# Substitutions in a minibinder against a Streptomyces NUDIX protein

The target is a NUDIX domain-containing protein from Streptomyces.

Target sequence: MTTVGVGVVVRDTEGRVLAGWRVKDPARPCWSLPGGHLEPGESPADAALRELREETGLVGADARPFVMVVDEWQGGTRVTTGVHVRLAAAGQPALTEPEVFARWEWLDDPRDSLFTASEHVLDAWYGRPLSAGAVARHGLGDGDGLDGPGRVDGR

Starting binder: MNRKEAEKNFDDTLEKIVKKFPNDFSSEVIEIMKPIMQELIDSAFKDKEDDAEVDPSNFEVVIPFKN

The two are predicted to dock like this:
């Protein structure tokens, strides 16, 4: 089964990223970016804005996809688009789904206890090295390599 | 990298992925990937001329784990 979703990167003025402590539906609690599955006919940018609003109440003004991650999840293929969203107005996230997310926090360079889709999006966002066995990073002009130099430094 | 170069680079990248992992990427997955890859390019070049240069690290495809 193939799933198609987004992970949303929103920053505060200090460059920290928004993450929710998810308490439903993985086997154990973890940090997750705002996000979810695309609806039929929906672009990744539109899905990012919609999911951010639904899960946090925050309204985005600019949505910029920056990475597509393709990995294996639960015996199927998962396609996750990382989308950087700039807020339309300053504000703090609301707990719109308290049975799913126990809290929202602004985290500085989070690395531990991350949902894997969020981890991959954040690896791209922070320019972290690909893990051993990782296959490809493209868009950098590497025509035959599955290895590449680092990513854009943090935004 | 200008837009034409970015689009060719993604076409070449997709071809190499399929060749390297012939059993891992179904045609269904490839057809899902193509429009998203185009949206990455379109976003990177939003409000820019097609011959403008954009840092390709702003539109990446990552396959983080394969055996």
């Amino acid at each position: 089964m193939t799933t198609v979703g987004v992970g949303v990167v929103v920053r505060d003025t200090e460059g920290r990223v928004l993450a929710g402590w998810r308490v439903k539906d993985p086997a154990r609690p973890c940090w997750s970016l705002p996000g979810g599955h695309l609806e039929p006919g929906e672009s990744p940018a539109d899905a990012a804005l919609r999911e951010l609003r639904e899960e946090t109440g925050l309204v985005g003004a600019d949505a910029r996809p920056f990475v597509m991650v393709v990995d294996e999840w639960q015996g199927g293929t998962r396609v996750t688009t990382g989308v950087h969203v700039r807020l339309a107005a300053a504000g703090q996230p609301a707990l719109t789904e308290p049975e799913v997310f126990a809290r929202w926090e602004w985290l500085d360079d989070p690395r531990d206890s991350l949902f894997t889709a969020s981890e991959h999006v954040l690896d791209a966002w922070y320019g972290r090295p690909l893990s051993a066995g990782a296959v490809a990073r493209h868009g950098l002009g590497d025509g035959d390599g599955l290895d590449g130099p680092g990513r854009v430094d943090g935004r | 990298m200008n837009r034409k170069e970015a689009e060719k680079n993604f076409d070449d990248t997709l071809e190499k992925i399929v060749k390297k992992f012939p059993n891992d990427f179904s045609s269904e997955v490839i057809e899902i990937m193509k429009p998203i890859m185009q949206e990455l390019i379109d976003s990177a070049f939003k409000d820019k001329e097609d011959d403008a240069e954009v840092d390709p690290s702003n539109f990446e495809v990552v396959i983080p784990f394969k055996n």

All structures and effects of sequence changes described here come from computational prediction rather than measurement.

1. The starting binder is the first template and receives F25G, F59E, V62S and F65Y. Its Phe25 touches target Val70, Val62 pairs through its backbone with target Met68 and Val70, and Phe59 and Phe65 make marginal contact. Predicted affinity decreases sharply. The binder shifts, none of the new residues holds a contact, and strand pairing is lost at its positions 60 and 62, which probably explains much of the decline.

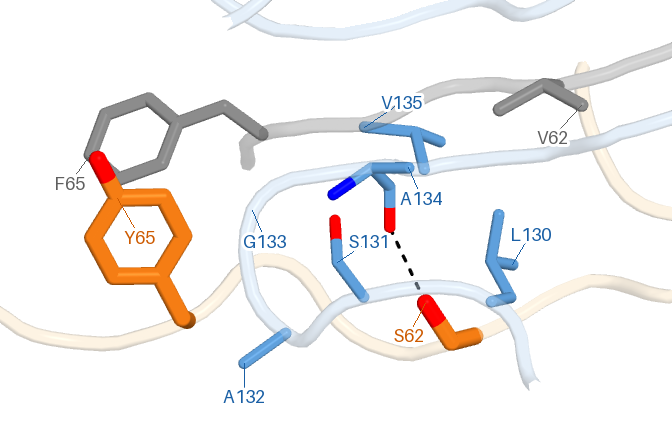
V62S and F65Y near target Leu130 to Val135, with the old binder overlaid on the new pose, old side chains gray, new ones orange and target residues blue. Throughout, dashed lines are the polar contacts of just the one model drawn; the description keeps to bonds found in a majority of the models.

2. The same template receives K16F, E28D, M33F and D55Y. Of the original residues, only Met33 is well engaged, lying against target Met68 and Val70. The design is strongly disfavored by the calculation. Phe33 also reaches target Val79, but the binder moves and loses contacts with target Thr77, Thr81 and Val135. A rigid ring may fit less easily than flexible methionine, although the other substitutions could contribute.

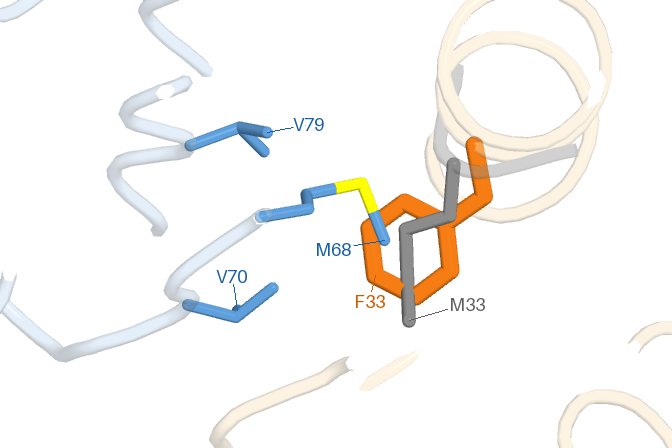
M33F beside target Met68, Val70 and Val79.

3. V62R alters a strand residue whose side chain touches target Val67. The substitution is predicted to improve binding and enters the template. Arg62 keeps the backbone pairing and the Val67 contact, reaches target Ala124, Leu130 and Asp147, and hydrogen-bonds to the backbone of target Arg128. Its length and polar tip probably engage a surface beyond valine's reach.

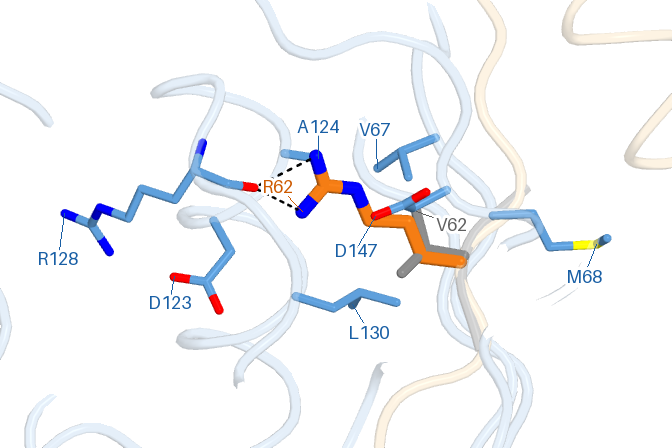
V62R among target Val67, Ala124, Arg128, Leu130 and Asp147.

4. F65G removes a ring that rests against target Arg137. Predicted affinity is essentially unchanged, so the template keeps Phe65. Gly65 has no lasting contact, but the binder shifts and its Asn67 meets target Gly133. The ring appears dispensable in this setting.

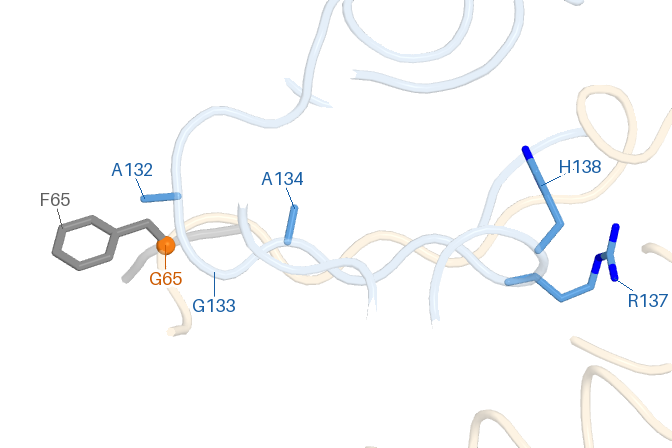
F65G near target Gly133, Ala134 and Arg137.

5. This design combines L40I, N58L, F59M and E60Q. Binder Leu40 covers target Pro65 to Val67, Asn58 and Phe59 graze target Phe66, and Glu60 pairs with target Phe66 and Met68. Predicted affinity increases, and all four substitutions are carried forward. In a shifted pose, Ile40 adds target Met68, while Gln60 keeps the pairing and hydrogen-bonds to the backbone of target Ala124. Fuller nonpolar packing and an amide that can donate hydrogen bonds are both plausible causes.

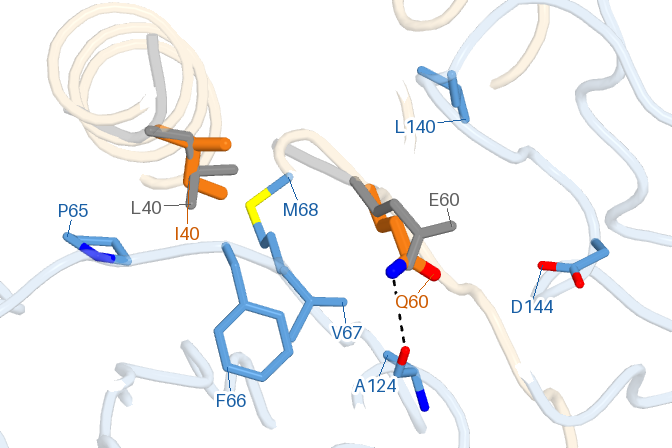
E60Q and L40I with target Pro65 to Met68 and Ala124.

6. D24K, V29I and I63V come together. Binder Val29 contacts target Thr77, which Asp24 only brushes, and Ile63 grazes target Val70. The set is predicted to boost binding and joins the template. Lys24 forms a salt bridge with target Glu72, Ile29 retains its predecessor's contact, and Val63 meets target Ala136. The binder's N-terminal region also gains contacts with target His138 and Leu140. Charge pairing may help, but its contribution is not isolated.

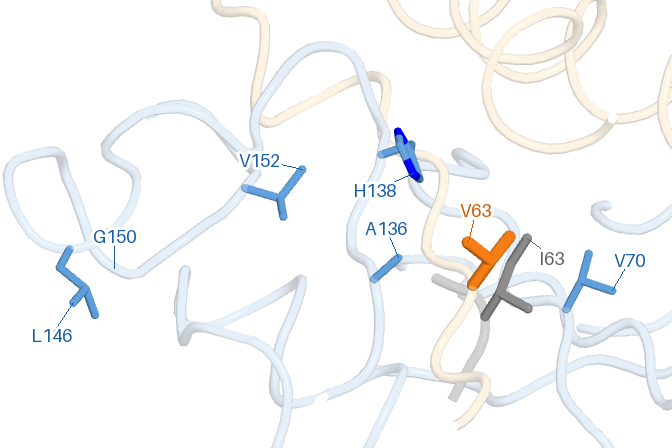
I63V near target Val70, Ala136 and His138.

7. The substitutions are F25L, R62Q and N67H. Binder Phe25 touches target Val70, Arg62 extends to target Arg128 and Leu130, and Asn67 has no regular partner. The calculation is about neutral, and the template stands. Leu25 makes only light contact, while Gln62 preserves strand pairing and touches target Val67 and Val69. Removing a positive charge near target Arg137 may offset the lost contacts.

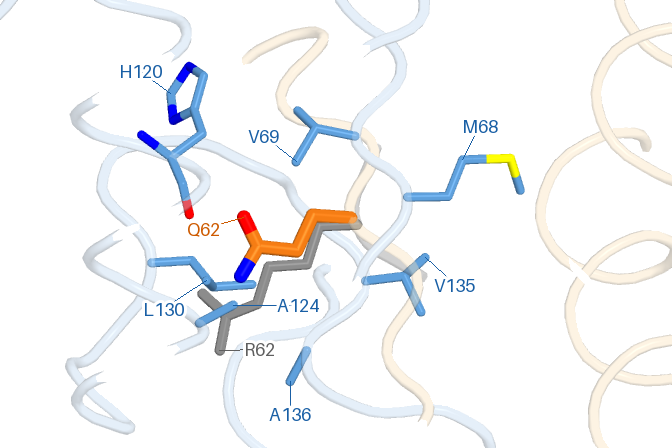
R62Q with target Met68, Val69, Ala124 and Leu130.

8. T13Y, I40L, P56M and R62L are applied together. Binder Thr13 touches target His138, Ile40 spans target Pro65 to Met68, Pro56 skims target Leu140, and Arg62 bonds to target Arg128. The result is expected to be a weaker binder and is set aside. Met56 and Leu62 find new packing, but Leu40 misses target Met68, and leucine cannot supply arginine's side-chain hydrogen bond. Either loss could matter.

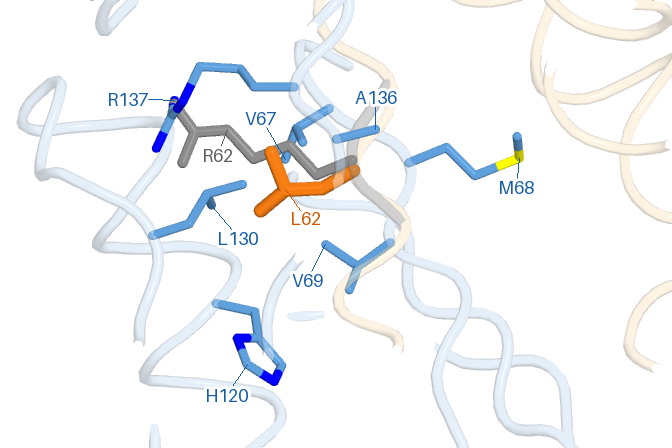
R62L among target Val67, Val69, Leu130 and Arg137.

9. N9F, I40A and S43M replace Asn9, which touches target Leu140, Ile40 on the target strand, and Ser43, loosely beside target Arg64 and Pro65. Predicted affinity decreases, leaving the template as it is. The binder shifts, with Phe9 reaching target Ala136 to His138 and Met43 reaching target Ala45 and Pro65. Ala40, however, loses hold of the strand, suggesting that gains elsewhere do not make up for bulk here.

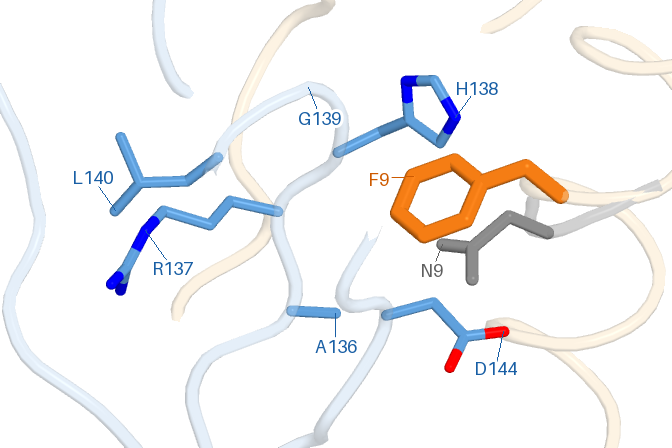
N9F beside target Ala136 to Leu140.

10. M33W enlarges the side chain lying against target Met68 and Val70. It is predicted to impair binding, so Met33 stays. Trp33 has the same partners, but other binder residues lose contacts with target Glu72, Leu130 and Ala136. As with phenylalanine, a bulky ring here seems to disturb the fit elsewhere.

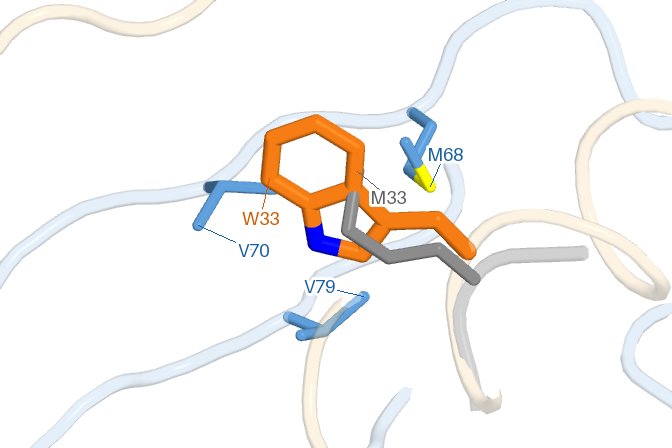
M33W with target Met68, Val70 and Val79.

11. This design carries A6P, F10D, K20G and S43T. Binder Phe10 leans on target Leu140, while the other original residues make glancing contact. Predicted affinity decreases steeply, and the design is dropped. The binder adopts a different pose, with Thr43 against target Arg64 and positions 6, 10 and 20 disengaged. Proline and glycine may destabilize the first helix, and aspartate is a poor partner for leucine.

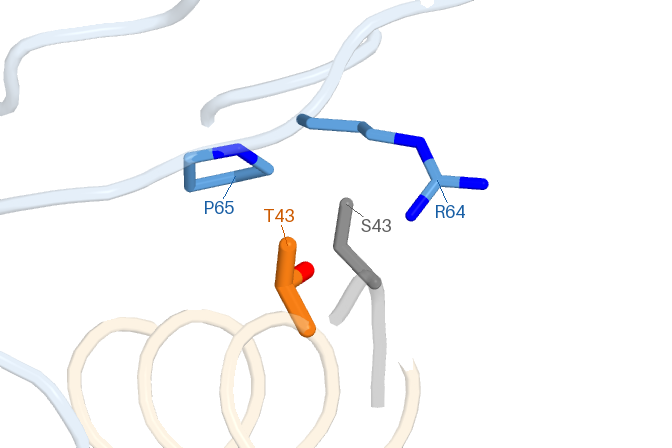
S43T beside target Arg64 and Pro65.

12. I40T, K46M, S57T and Q60R are combined. Binder Ile40 and Gln60 engage the target strand, Lys46 forms a salt bridge with target Asp62, and Ser57 brushes target Phe66. The set is disfavored by the calculation and is not kept. The pose shifts, the salt bridge disappears, and Thr40 misses target Val67 and Met68, although Arg60 preserves the hydrogen bonds. Reduced packing and lost charge pairing are both likely costs.

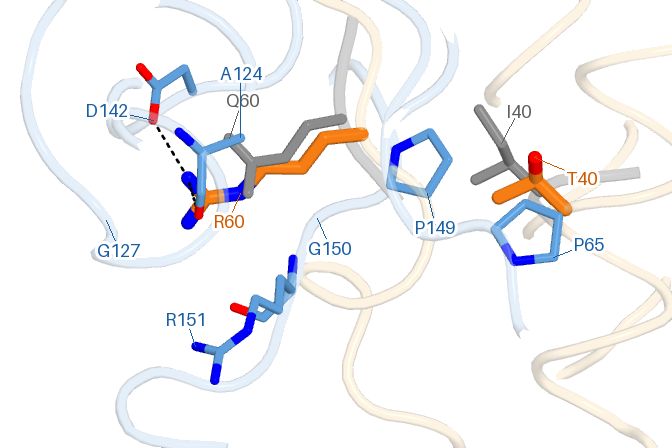
Q60R and I40T with target Pro65, Ala124 and Gly127.

13. The template receives F10K, I29Y, E39Q and S57D. Its Phe10 touches target Leu140, Ile29 touches target Thr77, Glu39 hydrogen-bonds to the backbone of target Ala45, and Ser57 is peripheral. The design is predicted to diminish binding and is discarded. Tyr29 gains a hydrogen bond to target Thr2, but Lys10 and Gln39 retain only faint contacts. Glutamate's charge may suit the start of the target helix better than a neutral amide does.

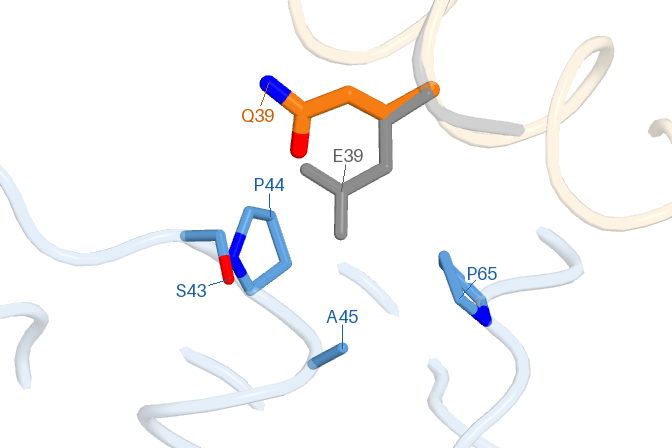
E39Q near target Ser43, Pro44, Ala45 and Pro65.

14. P56W replaces a loop proline that skims target Leu140 and Gly141. Predicted affinity stays about level, and Pro56 is retained. Trp56 lies against target Gly139, Leu140, Gly148 and Pro149, while binder Val61 loses its backbone hydrogen bond to target Gly139. The gain and loss may cancel.

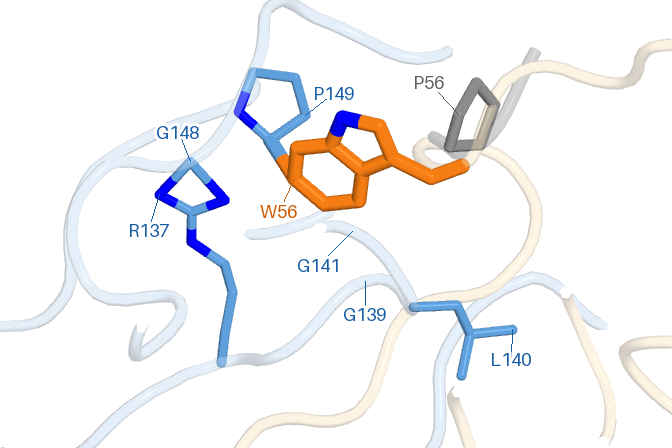
P56W among target Gly139, Leu140, Gly148 and Pro149.

15. K66F changes a residue in light contact with target Gly133 and Val135. The calculation shows no clear preference, so the template is unchanged. Phe66 finds no stable partner, suggesting that this end of the binder offers a ring little to do.

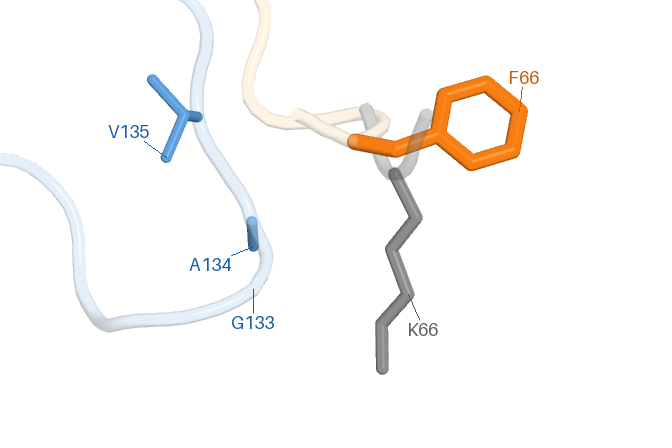
K66F near target Gly133, Ala134 and Val135.

16. A6L, K20M and I29F are introduced. Binder Ala6 grazes target Leu140, Lys20 grazes target Ala136 and His138, and Ile29 rests on target Thr77. This is expected to be a much weaker binder and is not adopted. Met20 reaches target Leu146 and Phe29 keeps its partner, but the binder shifts, losing contacts with target Glu72, Ala136 and His138. Added bulk may displace the helices, though no single substitution can be blamed.

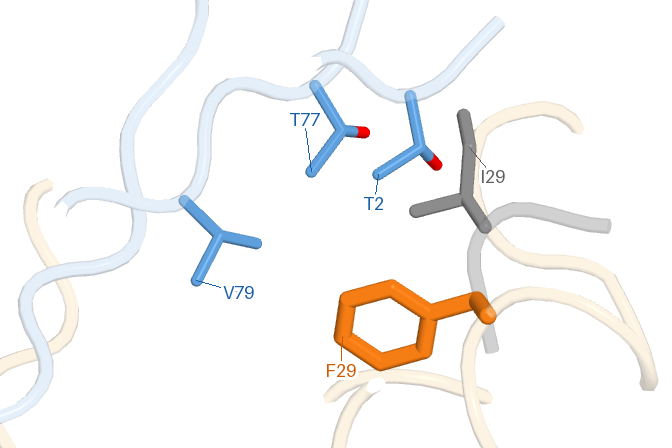
I29F with target Thr2, Thr77 and Val79.

17. M59Q alters a residue that both lies against target Leu140 and pairs with its backbone. Predicted affinity decreases greatly, and Met59 remains. Gln59 only brushes target Gly139 and Leu140, the pose shifts, and binder Met1 and Asn9 also leave that leucine. Because the two side chains are similar in size, polarity probably disrupts the cluster around target Leu140.

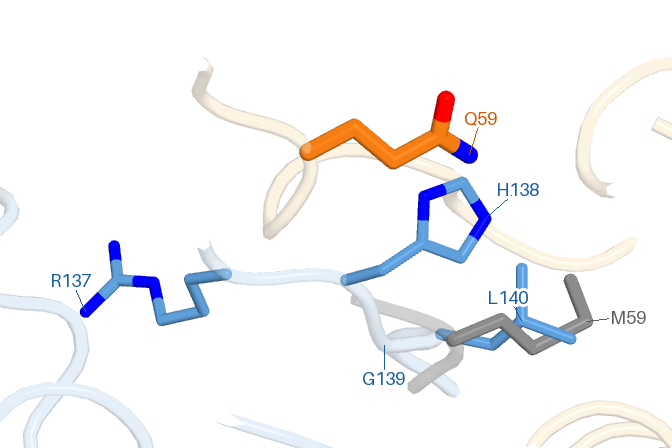
M59Q near target Arg137 to Leu140, with the old binder overlaid on the new pose.

The best design overall is design 6, which is predicted to bind far better than the starting binder. It carries D24K, V29I, L40I, N58L, F59M, E60Q, V62R and I63V.

Final binder: MNRKEAEKNFDDTLEKIVKKFPNKFSSEIIEIMKPIMQEIIDSAFKDKEDDAEVDPSLMQVRVPFKN

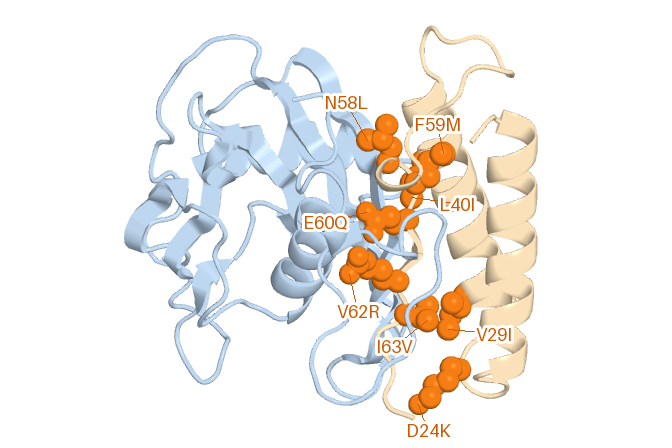
The final complex, with the target pale blue, the binder pale orange and side chains that differ from the start as orange spheres.

The predictions favor a binder whose residues 60 to 62 pair with the target strand at Phe66, Met68 and Val70, and whose long polar side chains, Gln60 and Arg62, reach the target backbone at Ala124 and Arg128. Glutamine also appears tolerated at 62. Binder position 59 is best kept nonpolar, with methionine joining Phe10 around target Leu140.

Along the binder's second helix, the predictions favor medium-sized nonpolar side chains: methionine at 33 and, on evidence from combined substitutions, isoleucine at 29 and 40. Combined substitutions likewise support Lys24 and Lys46 opposite target Glu72 and Asp62, and Glu39 beside target Ala45.

The disfavored designs argue against polar residues at binder position 59, aromatic rings at 29 or 33, small side chains at 40, charge at 10, and helix breakers in the first helix. The substitutions tried alone at 56, 65 and 66 make little predicted difference, even when they add contacts.